Biochemist: The target is a DUF3303 domain-containing protein from Alicyclobacillus: MLFHVTARHDIDNCGMYNDEVRQALQEFLPTMPSRCQELDVKVHFAVAGHPDHVFYLLVEADDLTAICTLLCEVPMKQEFDIKPVRRVDRTNAIG

The starting design is a nanobody, numbered sequentially rather than by an antibody scheme: EVQLVESGGGLVQAGGSLRLSCVASGITLSHSSQAWYRQPPGNERDWVATILITTTFYADSVKGRFTVSRDNAKNTLYLQMNSLEPEDTATYYCWDFRHGIWGQGTLVTVSS

This is the structural model for those sequences.
């Protein structure tokens, strides 16, 4: 099941400008592959919205709880918008 | 089949340089995000660098010395390592976030 995630943070909480956040992120990042495997979460893409202080992700998991667990482990104060989504597929119903 | 294959490791003297490659087959690297990790002998795996589709991030210990890049035409991820130190001795792995897979690793040994 696909979910789109928008993750926004204030400039004061950005790892680019906050050394404490940057250090915490660097300690967290070694754990991400193991956590993704344990939670069965696949990250289809992730992009940084420069200079808007936002990340956009397309993630896949069997349920929302797995995604929320992973996102809440990230050691940066963020606001999340998480929506279930589907790829836009052409069906033969239009033709 | 889907796989990542690292290469370019070896023995190098301190202050030297190496370029690691991670060649992907069965997947397209430009449609995902990748990272380099390293496991020093007898230690846990550490994060080295991440390349999102447009943005790169580096561990403080390697910033300014290492550069991650991707050649989309060759479907290959690179790690350019300059000013190598003995503390950089490790097996280096590439990881693809979309497919949840590791490469087999390539050993880098930096002698003093």
């Amino acid at each position: 099941m696909l979910f789109h995630v928008t993750a926004r943070h204030d400039i004061d909480n950005c790892g680019m400008y906050n050394d404490e956040v940057r250090q915490a992120l660097q300690e967290f990042l070694p754990t991400m592959p193991s956590r993704c495997q344990e939670l069965d979460v696949k990250v289809h893409f992730a992009v940084a919205g420069h200079p808007d202080h936002v990340f956009y992700l397309l993630v896949e998991a069997d349920d929302l709880t797995a995604i929320c667990t992973l996102l809440c482990e990230v050691p940066m104060k963020q606001e999340f918008d998480i929506k279930p989504v589907r790829r836009v597929d052409r069906t033969n119903a239009i033709g | 089949e889907v796989q990542l294959v690292e290469s370019g490791g070896g023995l190098v003297q301190a202050g030297g340089s190496l370029r690691l490659s991670c060649v992907a087959s069965g997947i397209t690297l430009s449609h995902s995000s990748q990272a380099w990790y390293r496991q020093p002998p007898g230690n846990e795996r550490d994060w080295v660098a991440t390349i999102l589709i447009t943005t790169t991030f580096y561990a403080d210990s390697v910033k300014g010395r290492f550069t991650v890049s991707r050649d989309n035409a060759k479907n290959t991820l690179y790690l350019q390592m300059n000013s190598l130190e003995p503390e950089d001795t490790a097996t280096y792995y590439c990881w693809d976030f979309r497919h949840g897979i590791w490469g087999q690793g390539t050993l880098v040994t930096v002698s003093s």

How does it sit?

Structural biologist: Its framework meets a helical surface. Binder Y37, W47 and W102 cover target Q26, L29, P30 and P33 between them, and binder D60 forms a salt bridge with target R22. CDR2 and CDR3 reach the target's strands. All structures and binding changes here are computed, not measured.

Biochemist: In CDR1, H31 grazes target H44. In CDR3, R98 packs against and hydrogen-bonds to H44, pairs backbones with target V43, and lies near target R87. Does the H31E, R98W variant bind more tightly?

Structural biologist: No, far less tightly by prediction, with no reliable pose. Tryptophan removes a like-charge pairing with R87 but may be too bulky here; the glutamate could also be responsible.

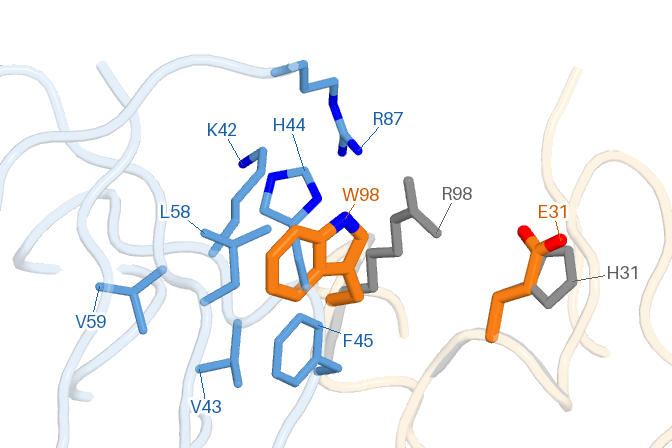
R98W and H31E near target V43, H44 and R87, with old side chains gray, new ones orange and target residues blue. These views use one predicted model apiece and draw its polar contacts as dashes; only those that persist from model to model count as bonds in the text.

Biochemist: Binder F97 rests on target M32 and, like R98, bonds to the V43 backbone. Does F97I with R98N strengthen the hold?

Structural biologist: No, predicted binding gets much weaker, and the placement becomes uncertain. Backbone bonds need no particular side chain, but these two may hold the loop in position for them.

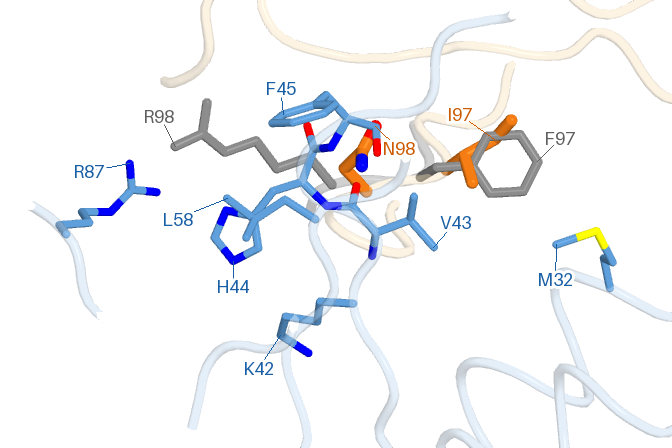
R98N and F97I near target M32, V43 and H44.

Biochemist: Binder S33 brushes target A46, and binder G100 brushes target Q37. Is S33R with G100M better, worse or equivalent?

Structural biologist: A much worse binder in the model, without a dependable pose. Both substitutions add long side chains where there may be little room.

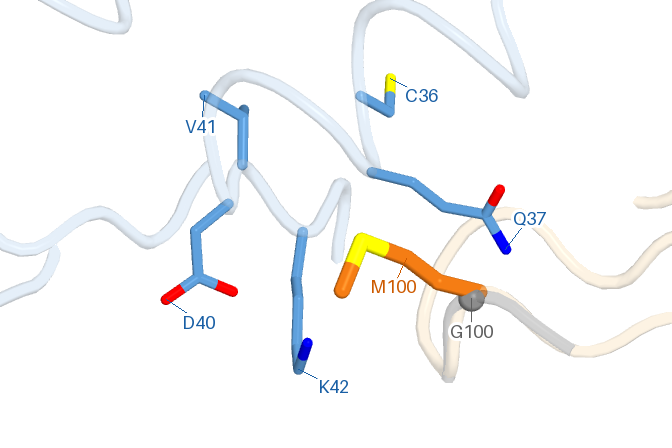
G100M near target C36 and Q37.

Biochemist: L52 in CDR2 sits against target A46 and V47, and W95 in CDR3 against target P33 and Q37. What do L52I and W95S do?

Structural biologist: They are predicted to impair binding severely, leaving no clear arrangement. Serine cannot replace tryptophan's broad surface, and isoleucine's earlier branching may fit poorly.

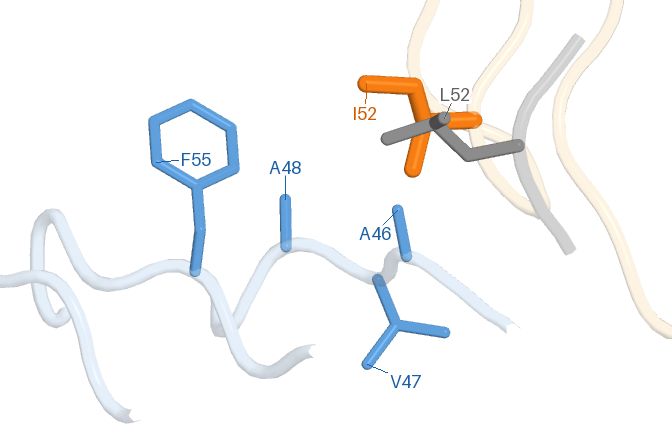
L52I near target A46, V47 and F55.

Biochemist: Binder S32 just reaches target V43 and H44. Does S32Y bind more tightly when paired with W95V, at that contact with target P33 and Q37?

Structural biologist: No, the modelled binding is far looser and the pose unresolved. Valine is hydrophobic but probably too small for the ring's job, while tyrosine may crowd the strand.

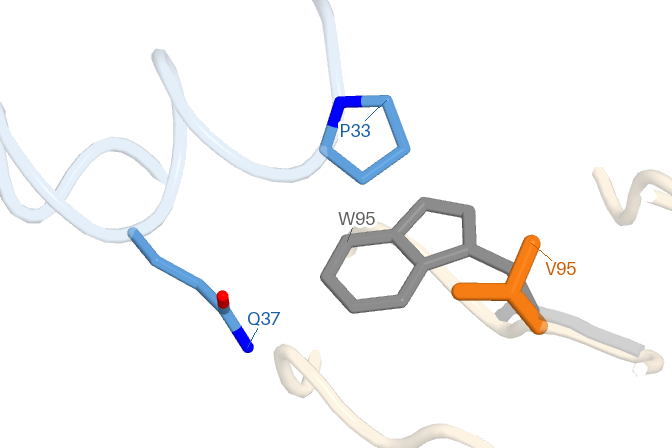
W95V near target P33 and Q37.

Biochemist: Binder T54 has no consistent contact. Does T54W strengthen the hold together with L52F, beside target A46 and V47?

Structural biologist: No, computed binding weakens sharply, with no convincing pose. Two added rings may be more than CDR2 can accommodate against the strand.

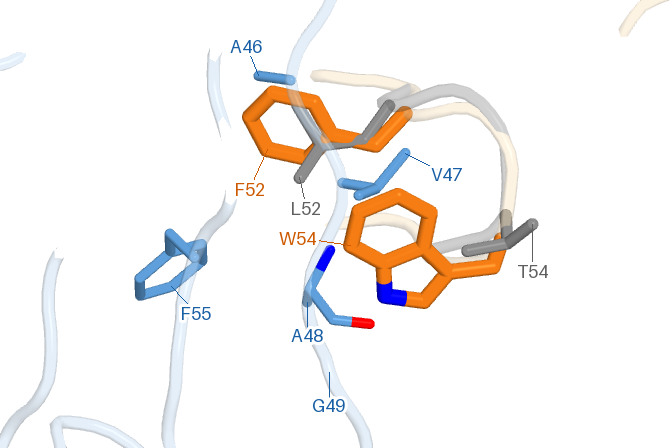
L52F and T54W near target A46, V47 and A48.

Biochemist: Binder Y58 skims target Q26, and S32 still skims V43 and H44. How do you rate S32T with Y58W?

Structural biologist: A better binder by prediction, so it becomes the working design. T32 only grazes target H44 and W58 makes no lasting contact, so the contacts do not explain the gain.

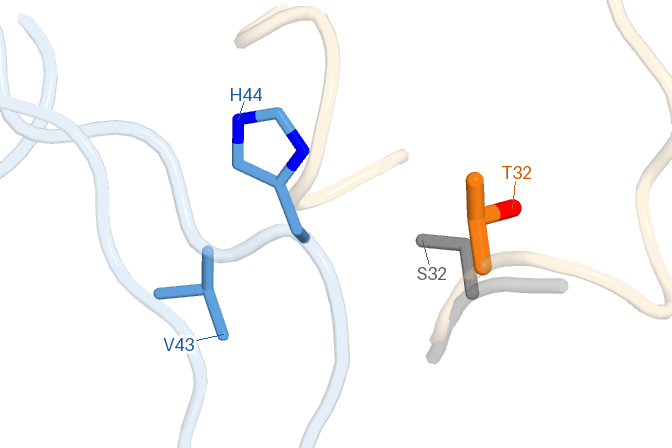
S32T near target V43 and H44.

Biochemist: Binder I53 leans on target V47, while R98 holds target V43 and H44. What happens with I53S and R98S?

Structural biologist: Predicted binding is badly impaired, and the nanobody has no settled position. Both side chains shrink, but losing arginine is the feature shared with earlier setbacks.

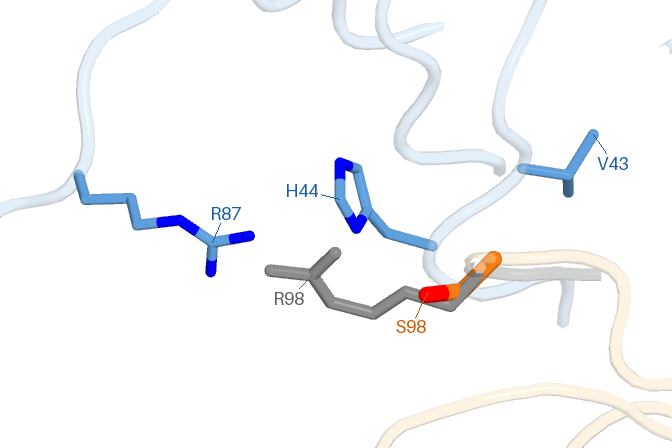
R98S near target V43, H44 and R87.

Biochemist: Does T32S, by target H44, with I53P, by target V47, bind more tightly than the working design?

Structural biologist: No, it is expected to bind far less tightly, and its pose is doubtful. The starting design accommodates serine at 32, so I suspect proline, which constrains the backbone and lacks an amide hydrogen.

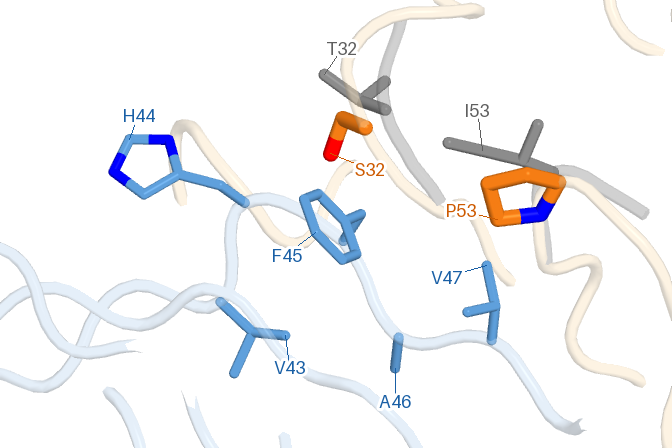
I53P and T32S near target H44, A46 and V47.

Biochemist: Binder A59 lightly touches target Q26. Does A59H strengthen the hold alongside I53E, at the V47 contact?

Structural biologist: Yes, it strengthens predicted binding, and both substitutions carry forward. H59 packs against target Q26, although binder D60 loses its packing and backbone hydrogen bond there. E53 only brushes target A46 and V47, suggesting that position 53 need not be hydrophobic.

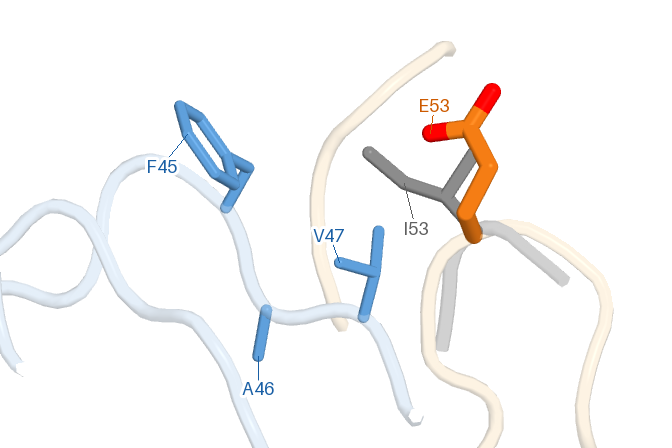
I53E near target A46 and V47.

Biochemist: Binder F57 lies against target F55, and R98 against V43 and H44. Is F57H with R98P better, worse or equivalent?

Structural biologist: Much worse in the model, and the pose moves. H57 has no stable contact. P98 still meets target H44 but loses the hydrogen bonds to it and V43. Proline cannot donate a backbone hydrogen bond, which could explain the latter loss.

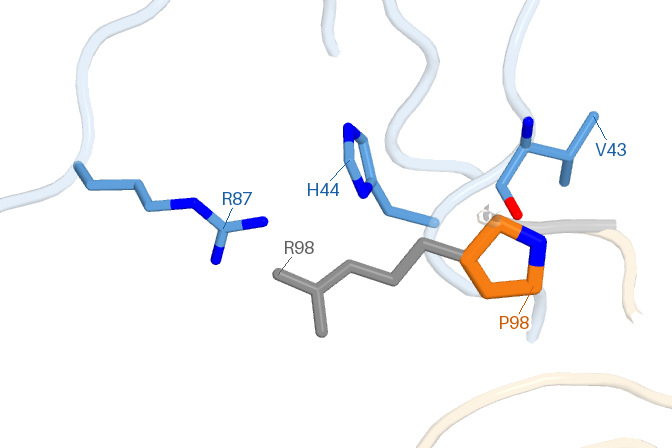
R98P near target V43, H44 and R87.

Biochemist: Binder S33 now grazes target F45 and A46, and L52 contacts target A46, V47 and F55. What do S33T and L52F do?

Structural biologist: They greatly impair computed binding, and no trustworthy pose emerges. Phenylalanine at 52 now fares poorly with two different partners, suggesting it fits this hydrophobic patch badly.

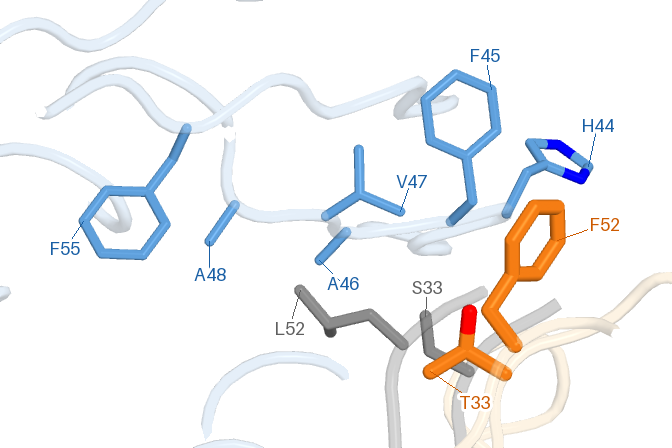
L52F and S33T near target F45, A46, V47 and F55.

Biochemist: L52 occupies that patch, and E53 brushes its A46 and V47. Is the L52V, E53F variant tighter?

Structural biologist: No, it is predicted to be far looser, with an uncertain placement. Valine may fall short of the patch, and a neighboring ring apparently cannot compensate.

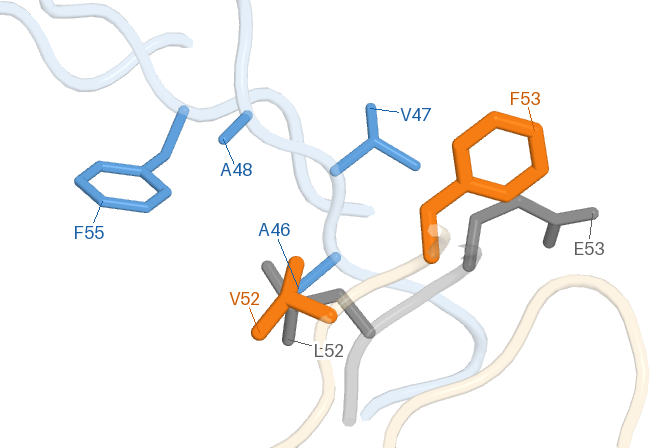
L52V and E53F near target A46, V47 and F55.

Biochemist: Binder F97 now packs against target V43 as well as M32. Does F97N strengthen the hold with L52M, in the same patch as before?

Structural biologist: No, expected binding gets much weaker, without a credible pose. Methionine stays hydrophobic, but asparagine is small and polar, so lost packing at 97 could be enough.

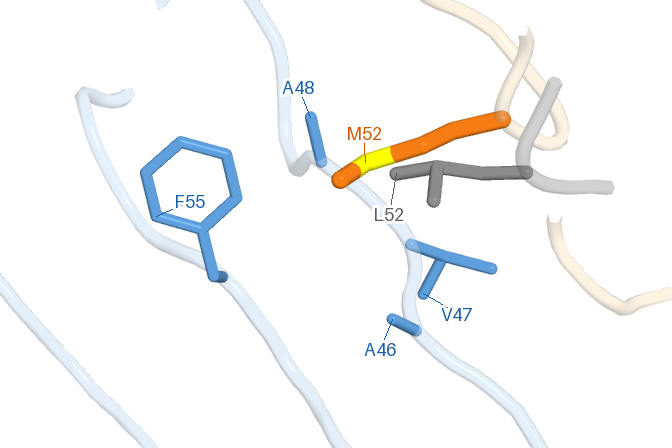
L52M near target A46, V47 and F55.

Biochemist: Binder W58 skims target Q26, and H59 presses against it. How do you rate the reversions W58Y and H59A?

Structural biologist: About equivalent by prediction, so the working design stays. Y58 has no steady contact and A59 hardly reaches Q26, but binder D60 regains its backbone bond there. That may compensate, and it suggests the earlier gains owe more to T32 and E53.

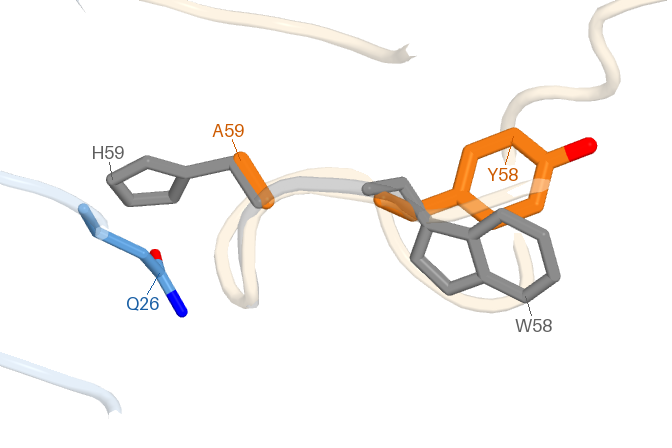
H59A and W58Y near target Q26.

Biochemist: What about S33G, beside target F45 and A46, with L52N, against target A46, V47 and F55?

Structural biologist: They strongly impair modelled binding, leaving the pose undefined. Asparagine puts a polar group on a hydrophobic surface, and glycine may loosen CDR1.

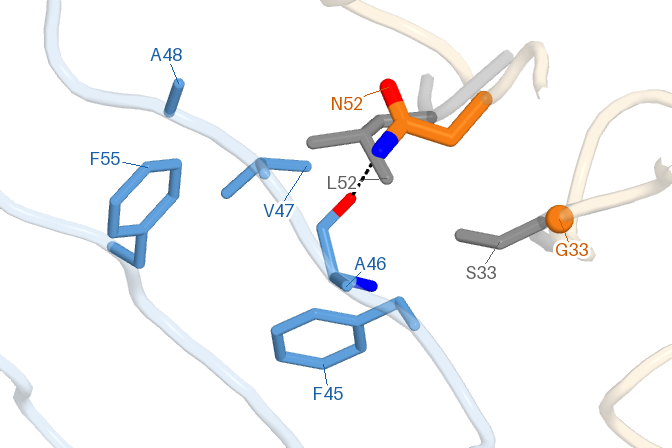
L52N and S33G near target F45, A46, V47 and F55.

Biochemist: Does W58Q, at the edge of target Q26, with W95I, over target P33 and Q37, bind more tightly?

Structural biologist: No, far less tightly by prediction, and the placement is unreliable. Position 58 contributes little contact, so I suspect 95, where isoleucine, like serine and valine, lacks the flat ring.

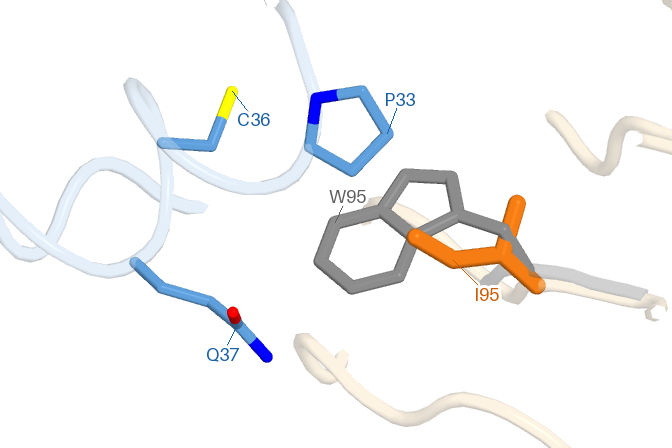
W95I near target P33 and Q37.

Biochemist: Binder S33 grazes target F45 and A46, and E53 grazes A46 and V47. Do S33P and E53N strengthen the hold?

Structural biologist: Yes, they strengthen predicted binding, and both are kept. Binder P33 packs against target V43, and N53 forms a backbone-to-backbone hydrogen bond with target A46. Proline may also steady CDR1, though the two contributions cannot be separated.

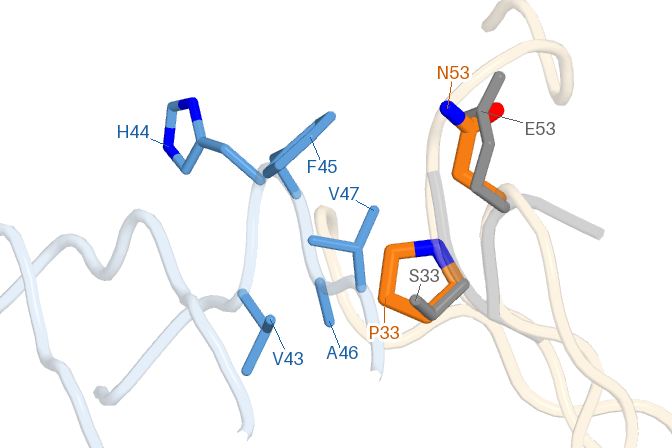
S33P and E53N near target V43, A46 and V47.

Biochemist: Which design is best overall?

Structural biologist: That one, carrying S32T, S33P, I53N, Y58W and A59H. It is predicted to bind far better than the start, with a confidently modelled interface: EVQLVESGGGLVQAGGSLRLSCVASGITLSHTPQAWYRQPPGNERDWVATILNTTTFWHDSVKGRFTVSRDNAKNTLYLQMNSLEPEDTATYYCWDFRHGIWGQGTLVTVSS

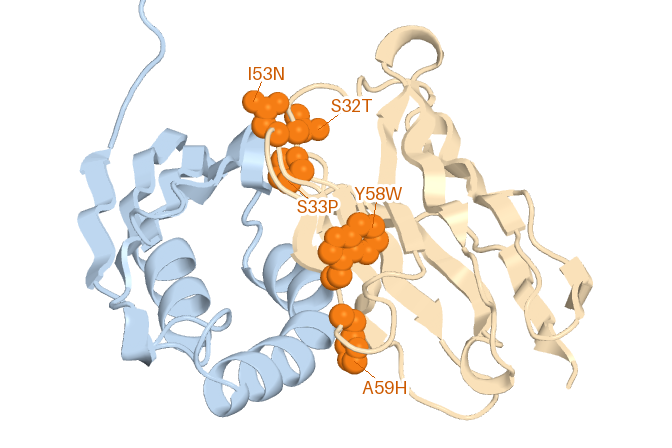
The final complex, with the target pale blue, the binder pale orange and side chains that differ from the start as orange spheres.

Biochemist: What does this target want from a binder?

Structural biologist: The predictions favor aromatic cover on its helical surface, from binder Y37, W47, W95, F97 and W102, with an acidic D60 facing target R22. The framework contacts are never varied, so their necessity is untested. On the strands, they favor leucine at binder 52 against target A46, V47 and F55, phenylalanine at 57 against F55, and arginine at 98 against H44, despite nearby R87. Backbone bonds run from binder 97 and 98 to target V43, from N53 to A46, and from G100 to Q37. Compact T32 and P33 suit CDR1, while 58 and 59 look more tolerant.

Every design replacing binder L52, W95, F97 or R98 is predicted to bind far worse, so the results argue against changing them, and against proline at 53 or long side chains at 32, 33 and 100. Because the substitutions come in pairs, each preference remains an inference.